Fitting a minibinder to a bacterial ribosomal subunit interface protein

How can a small protein grip a surface where charged and nonpolar side chains lie side by side? The site on this bacterial ribosomal subunit interface protein spans several strands, their loops and a neighboring helix. Leucine, valine and isoleucine sit among arginine and glutamate, whose charges are costly to remove from water.

Target sequence: MHVEVRTDNHIHGSEKLFEEIAGGLKEALKHHEGQITRVEVHLADVNGPKGAANDKRCLMEARLAGHQPIVASHQASTIDDAVDGASEKLARSLESTLGRLHDPKGQQTSIGGDQVI

Starting binder, 73 residues: QPYIITPAMTARQLTAMARRLRTRDEKREMLSDLRDIAAIQASRAGEEIEAPAFSPEYKRAVREAVREVEKLV

Predicted starting complex, target first:
Amino acid sequence: MHVEVRTDNHIHGSEKLFEEIAGGLKEALKHHEGQITRVEVHLADVNGPKGAANDKRCLMEARLAGHQPIVASHQASTIDDAVDGASEKLARSLESTLGRLHDPKGQQTSIGGDQVI
Amino acid sequence: QPYIITPAMTARQLTAMARRLRTRDEKREMLSDLRDIAAIQASRAGEEIEAPAFSPEYKRAVREAVREVEKLV
């Protein structure tokens, strides 16, 4: 899968940061990697003037082979935590959509509303 | 996660998913996620982004869904 990372005007992006995010995301999503064609990662700092905690936002859009895209988002006080939170939510959504039925590796009870195999 | 959000969903579909959640706390969690999506969309308003999550239609859907889901909490 391909990972692209984009930042807004308030976050300093570097190739090292983008490579670390891509590597961590590939590891977090490794169980679904064959079904994911790309993930777009959007980082933003949306509360800078207010000085509030949790001003970093991460939005991930996963494009899937043969399925509708999925989005996940998280806010946190650091880029690393925003990325980790969004990654975890994305992995859980992928489990619900793509691989939860008959999956022996985890608990899959309590998934609200969606019975899709 | 008790709900899934996709960039193909309309405001009606997003709202319906929130309405099906069992508790008000779950609805508030989905509302928080929708608000985060809207904030990132707004932070990138001056940029051309070729992704379903940033289409004009989806941006409108998210903003409307926020307003509708606020009524459920």

All structures and binding outcomes here come from computation, not measurement. Each trial alters the running best, initially the starting binder, and substitutions carry forward only where stated.

Trial 1. The binder takes phenylalanine in place of Arg44, a residue of its second helix that lies against target Asp8 and hydrogen-bonds to target His42. Predicted affinity increases greatly, and this becomes the running best. The ring contacts target Arg6, Thr7, Asp8, His42 and Leu43, while binder Ile49 also reaches target His42. The broader packing probably outweighs the lost hydrogen bond.

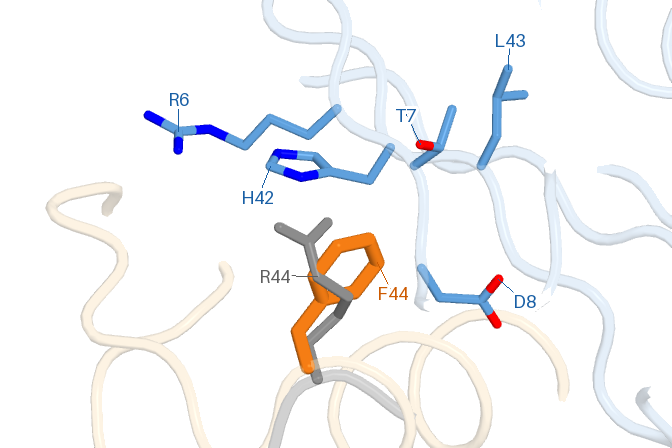
Phenylalanine (orange) in place of binder Arg44 (gray), with target Arg6, Thr7, Asp8, His42 and Leu43 in blue. Each close-up shows one of several predicted models, with close polar atoms joined by dashes; the text follows the consensus of the predictions, so the two can differ.

Trial 2. Glutamate goes in place of binder Pro7, a loop residue resting on target Pro69 and Val71. The modelled interface deteriorates sharply. Glutamate keeps both contacts and adds a backbone hydrogen bond with target Pro69, but it also comes close to target Glu61. Repulsion between the two acids likely costs more than the bond returns.

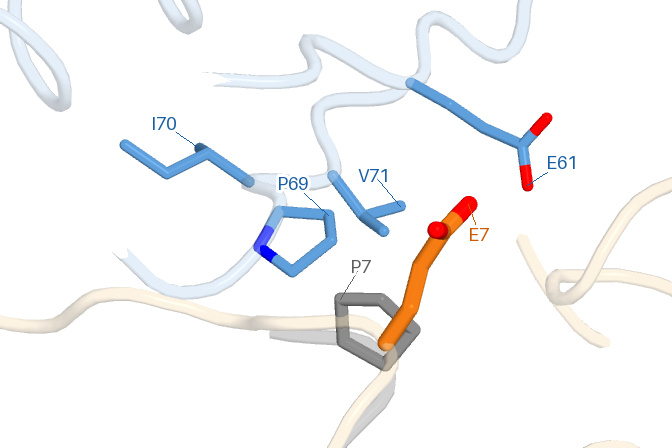
Glutamate in place of binder Pro7, with target Glu61, Pro69 and Val71.

Trial 3. The second helix receives proline in place of Asp33, which forms a salt bridge with target Lys89 and hydrogen-bonds through its backbone to target Ser73. A large decrease in predicted affinity follows. The backbone bond survives, but the salt bridge is gone. Proline, which lacks an amide hydrogen, may also strain the helix.

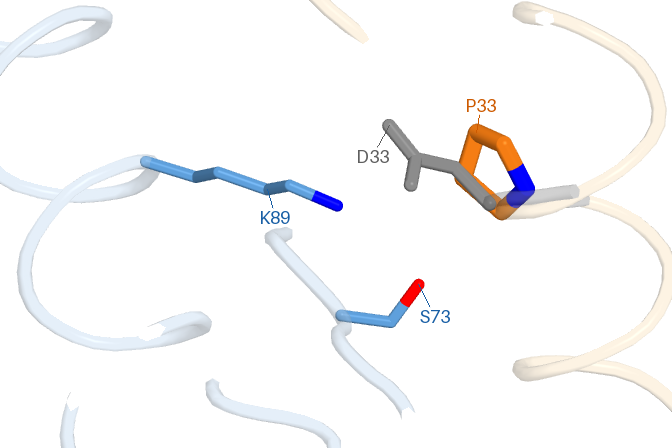
Proline in place of binder Asp33, with target Ser73 and Lys89.

Trial 4. Serine stands in place of Ala51, a binder loop residue that only grazes target Glu40, Glu61 and Arg63. Predicted affinity is essentially unchanged. Serine hydrogen-bonds to target Glu61, while binder Pro52 loses contact with that residue, so gain and loss may cancel.

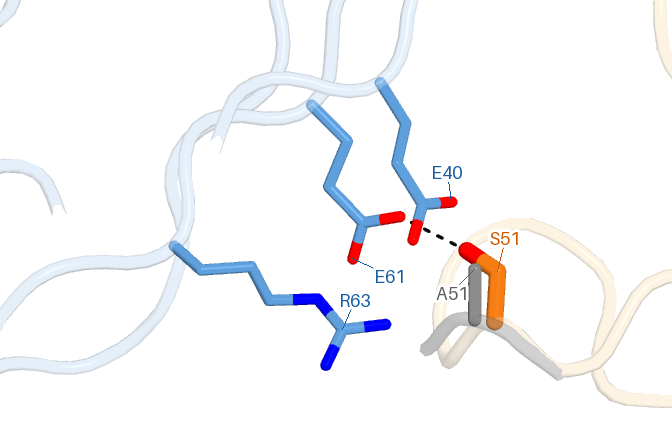
Serine in place of binder Ala51, with target Glu40, Glu61 and Arg63.

Trial 5. The substitution is asparagine in place of binder Asp33, the partner of target Lys89 and Ser73. The modelled interface deteriorates. Asparagine retains the backbone bond to Ser73 but offers Lys89 a hydrogen bond instead of a salt bridge. Since the two side chains are so similar in shape, the negative charge itself appears to matter.

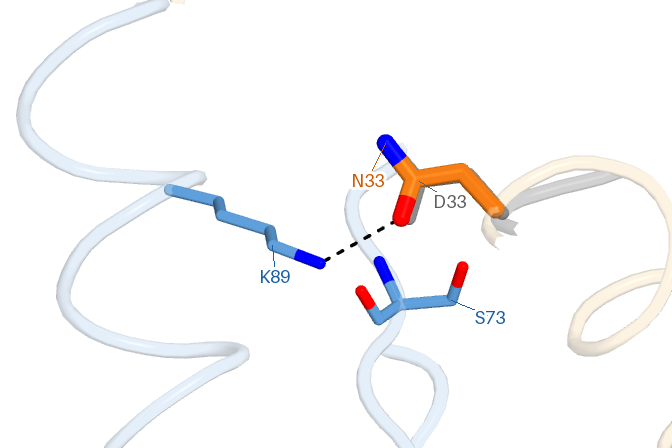
Asparagine in place of binder Asp33, with target Ser73 and Lys89.

Trial 6. The binder's N-terminal loop takes phenylalanine in place of Ile4, which nestles against target Ile70 and the target helix at Ser93, Ser96 and Thr97. Predicted affinity decreases steeply. The ring merely brushes the helix and loses Ile70, suggesting that it cannot settle between strand and helix as the branched side chain does.

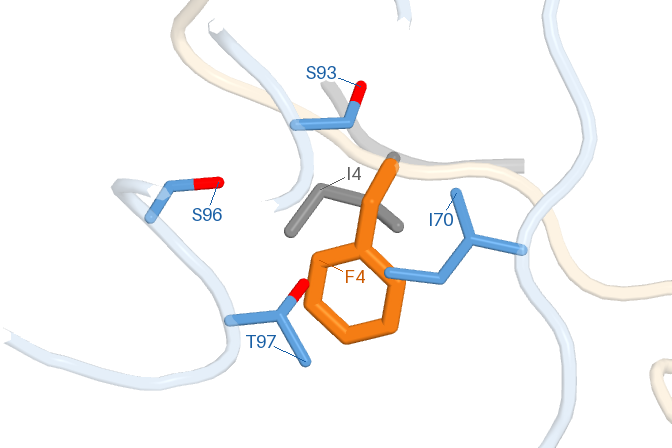
Phenylalanine in place of binder Ile4, with target Ile70, Ser93, Ser96 and Thr97.

Trial 7. Tryptophan goes in place of binder Ile5, which lies against target Val71 and pairs with it through a backbone hydrogen bond. The modelled interface deteriorates greatly. Both interactions persist with tryptophan, so the contacts do not explain the result.

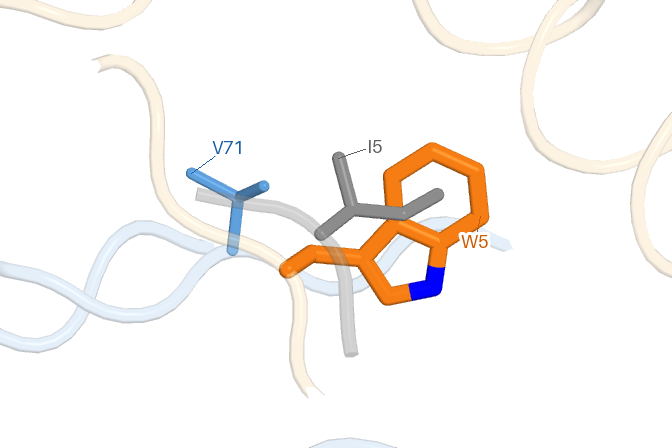
Tryptophan in place of binder Ile5, with target Val71.

Trial 8. Three binder substitutions come together: serine in place of Phe44, aspartate in place of Ala51 and tryptophan in place of Phe54. Phe44 covers the patch around target Asp8 and His42, Ala51 skims target Glu40, Glu61 and Arg63, and Phe54 rests on target His42 and Leu59. Predicted affinity decreases by a wide margin. Binder Ser44 makes no lasting contact, and Trp54 keeps the old partners. Binder Asp51 forms a salt bridge with target Arg63 but approaches both glutamates, and binder Pro52 and Ala53 release target Glu61. Lost packing and charge repulsion are both plausible causes, though the trial isolates no single substitution.

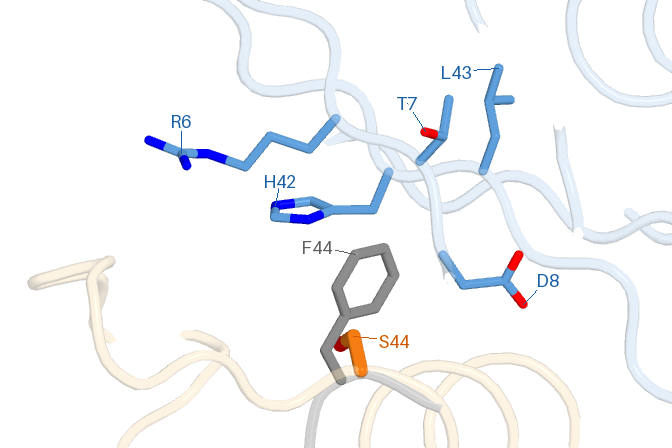
Serine in place of binder Phe44, with target Arg6, Asp8 and His42.

Trial 9. The binder carries phenylalanine in place of Thr6, a loop residue in light contact with target Gln68, Pro69 and Val71. The modelled interface holds about level. The ring lies against target Gln68 and Ile70, and binder Pro7 also meets Ile70. Added contact evidently does not guarantee a predicted gain.

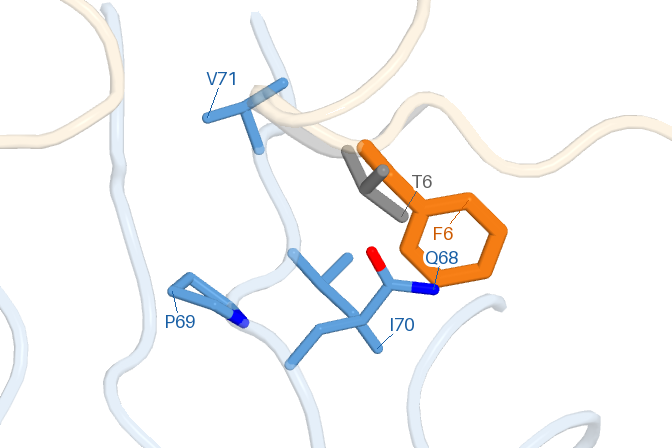
Phenylalanine in place of binder Thr6, with target Gln68, Pro69, Ile70 and Val71.

Trial 10. Phenylalanine goes in place of Ile40, which reaches from the binder's second helix to target Arg57, Cys58 and Leu59. Predicted affinity decreases sharply. The ring keeps these partners and adds target His42, Leu43 and Ala44. Elsewhere some contacts form, but binder Ile4 and Ile5 lose packing against target Ile70 and Val71, and binder Asp33 loses its bond to target Ser73. The extra bulk may shift the binder out of position.

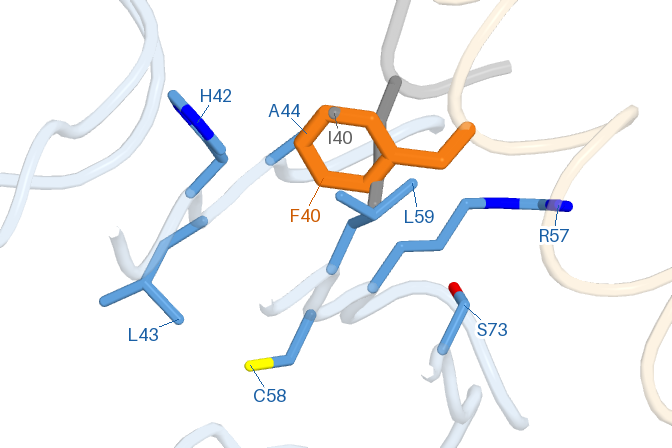
Phenylalanine in place of binder Ile40, with target His42, Arg57, Leu59 and Ser73.

Trial 11. This trial puts histidine in place of binder Ile4, which sits against target Ile70, Ser93, Ser96 and Thr97. The modelled interface deteriorates severely. Histidine makes only glancing contact with target Ser93 and Thr97. As with phenylalanine, a flat ring seems poorly shaped for this spot.

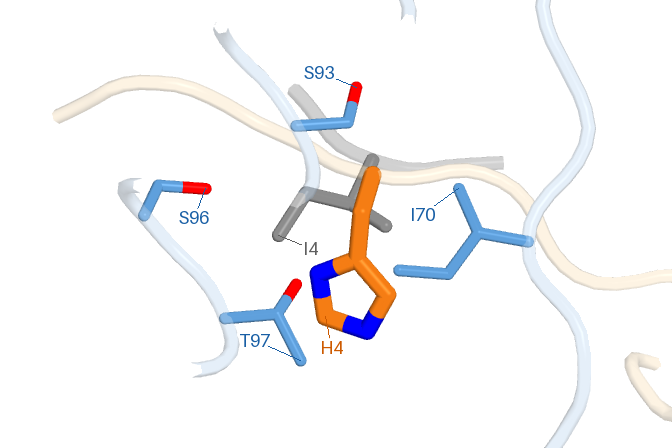
Histidine in place of binder Ile4, with target Ile70, Ser93, Ser96 and Thr97.

Trial 12. Threonine stands in place of binder Ile40, over target Arg57, Cys58 and Leu59. The result is a large decrease in predicted affinity. Threonine holds only Leu59, and binder Ile4 and Ile5 lose packing against target Ser93 and Val71. A shorter side chain bearing a hydroxyl probably makes a poor cover for this largely nonpolar patch.

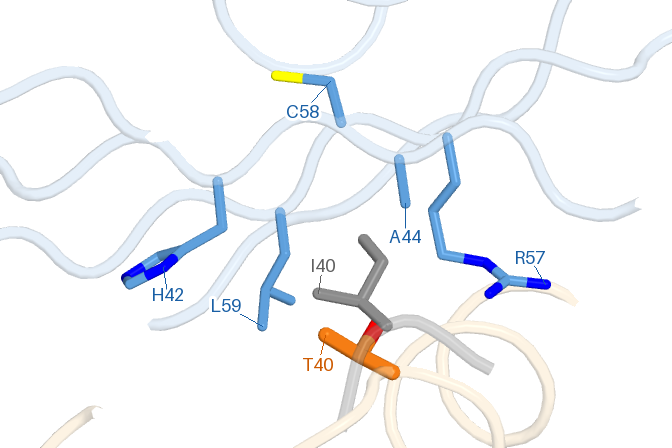
Threonine in place of binder Ile40, with target Arg57, Cys58 and Leu59.

Trial 13. The binder takes alanine in place of Pro7, the loop residue on target Pro69 and Val71. The modelled interface improves, and alanine joins Phe44 in the running best. Ala7 touches target Pro69 and forms a backbone hydrogen bond with it. Binder Thr6 and Ala8 now meet target Gln68, Thr6 with a hydrogen bond. Alanine likely helps by supplying the amide hydrogen that proline lacks, without the charge that glutamate brings.

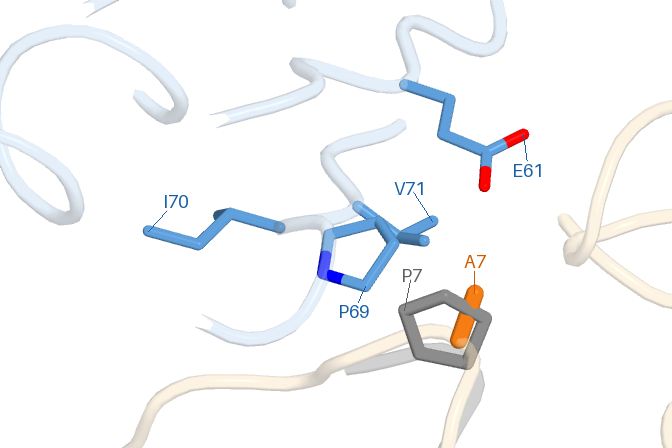
Alanine in place of binder Pro7, with target Glu61, Pro69 and Val71.

Trial 14. Valine goes in place of Ile4, which in the running best contacts target Ile70 and Ser93. Predicted affinity stays about the same. Valine preserves both contacts, suggesting that a branched aliphatic shape matters more here than isoleucine's extra carbon.

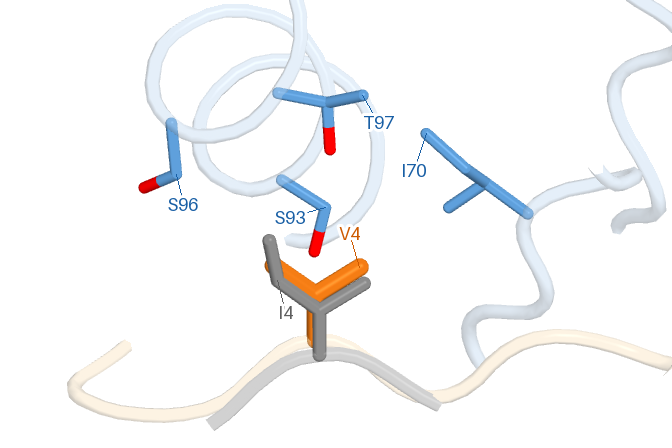
Valine in place of binder Ile4, with target Ile70 and Ser93.

Trial 15. The second helix receives tyrosine in place of Ile40, the binder's cover for target Arg57, Cys58 and Leu59. The modelled interface deteriorates greatly. Tyrosine extends to target His42, Leu43 and Ala44 and hydrogen-bonds to the backbone of the first two. However, binder Asp33 loses its bond to target Ser73, and binder Phe44 leaves target Arg6. Again, a large ring seems to gain local contacts by disturbing others.

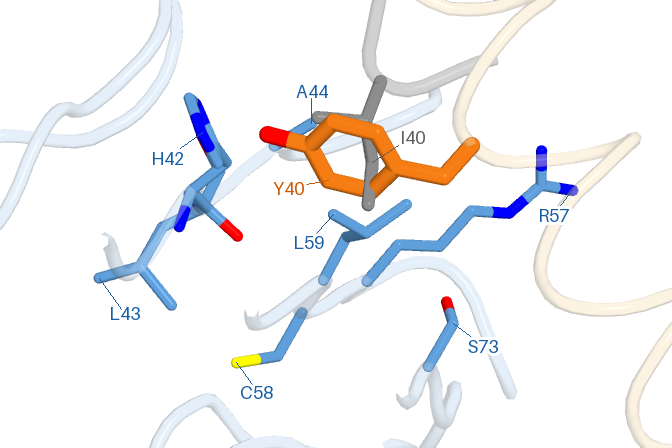
Tyrosine in place of binder Ile40, with target His42, Leu43, Leu59 and Ser73.

Trial 16. The substitution is lysine in place of Glu50, a binder loop residue that scarcely reaches target Arg63. There is no appreciable change in predicted affinity. Lysine finds no stable partner, so the position is probably too peripheral for a charge reversal to count.

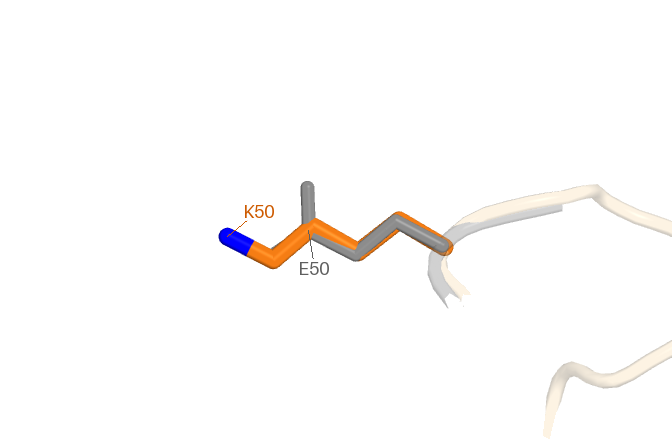
Lysine in place of binder Glu50, with no target residue close enough to draw.

Trial 17. The binder begins with valine in place of Gln1, which lightly touches target Lys89 and Arg92. The modelled interface fares much as before. Valine leans on target Arg92, but a contact at a presumably mobile chain end may be worth little.

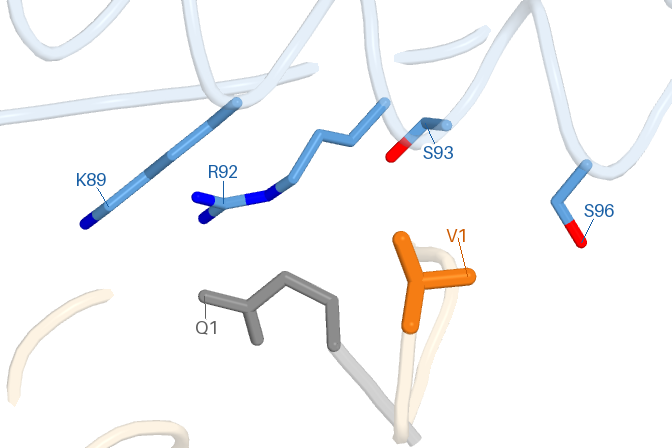
Valine in place of binder Gln1, with target Lys89 and Arg92.

Trial 18. The binder's second helix takes leucine in place of Met30, asparagine in place of Asp36 and valine in place of Ile40. Met30 has no persistent target contact, Asp36 touches target Gln75 and forms a salt bridge with target Arg57, and Ile40 covers target Arg57, Cys58 and Leu59. Predicted affinity increases, and all three enter the running best. Binder Asn36 still touches target Arg57 but trades the salt bridge for hydrogen bonds to target Ser73 and the backbone of target His74. Binder Val40 keeps target Arg57 and Leu59, while Leu30 stays off the interface. Binder Ile37 and Ala53 gain packing against target Leu59 and Glu61, respectively. The helix may sit more snugly, but no one substitution can take the credit.

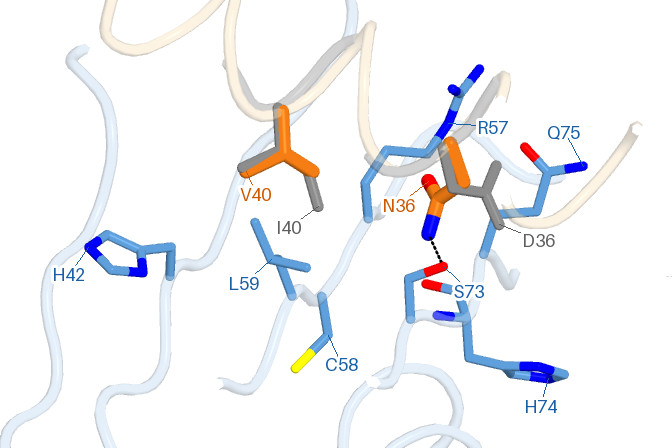
Asparagine in place of binder Asp36 and valine in place of binder Ile40, with target Arg57, Leu59, Ser73 and His74.

Trial 19. Tyrosine goes in place of binder Val40, which rests on target Arg57 and Leu59. The modelled interface deteriorates sharply. Tyrosine again hydrogen-bonds to the backbone of target His42 and Leu43, but it gives up Arg57, and binder Phe44 loses target Arg6 and Leu43. The two binder rings, one helical turn apart, probably compete for the same surface.

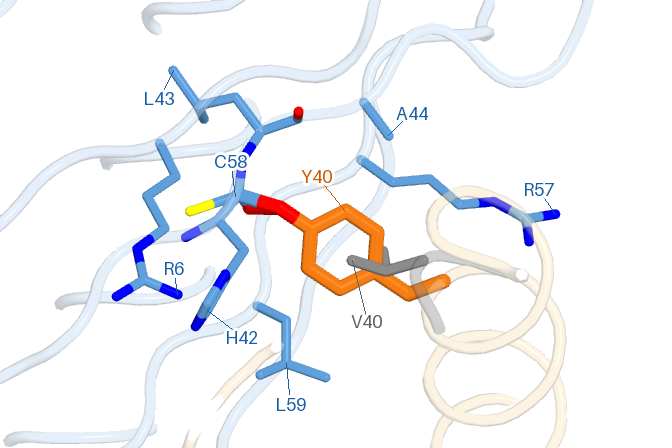
Tyrosine in place of binder Val40, with target Arg6, His42, Leu43, Arg57 and Leu59.

The best design overall comes from trial 18. It differs from the start by Ala7, Leu30, Asn36, Val40 and Phe44, and its predicted affinity is far higher, with a confidently modelled interface.

Final sequence: QPYIITAAMTARQLTAMARRLRTRDEKRELLSDLRNIAAVQASFAGEEIEAPAFSPEYKRAVREAVREVEKLV

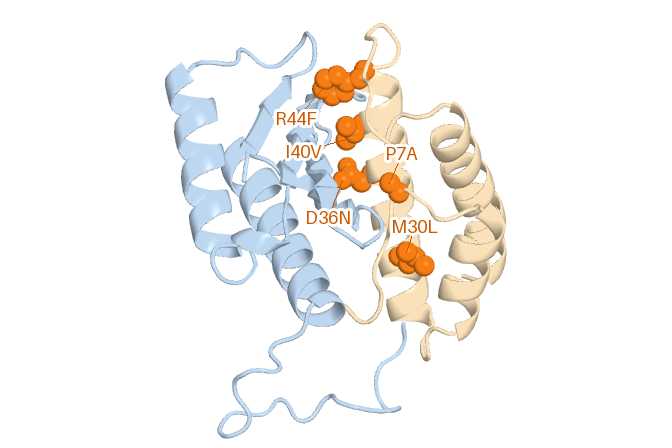
The final complex, with the target pale blue, the binder pale orange and side chains that differ from the start as orange spheres.

For this target, the predictions favor a binder that combines a helix lying across the strands with a loop paired to the backbone of target Pro69 and Val71. In that loop they favor isoleucine or valine at position 4, isoleucine over tryptophan at 5, and a small, uncharged residue with an amide hydrogen at 7. In the helix they favor aspartate at 33 facing target Lys89, a compact aliphatic residue at 40 over target Leu59, and phenylalanine at 44 beside target His42. Asparagine at 36 is supported only together with Leu30 and Val40. The single substitutions tried at binder positions 1, 6, 50 and 51 make little difference. The predictions argue against rings at 4 or 40, threonine at 40, losing the charge at 33, and bringing an acid close to target Glu61.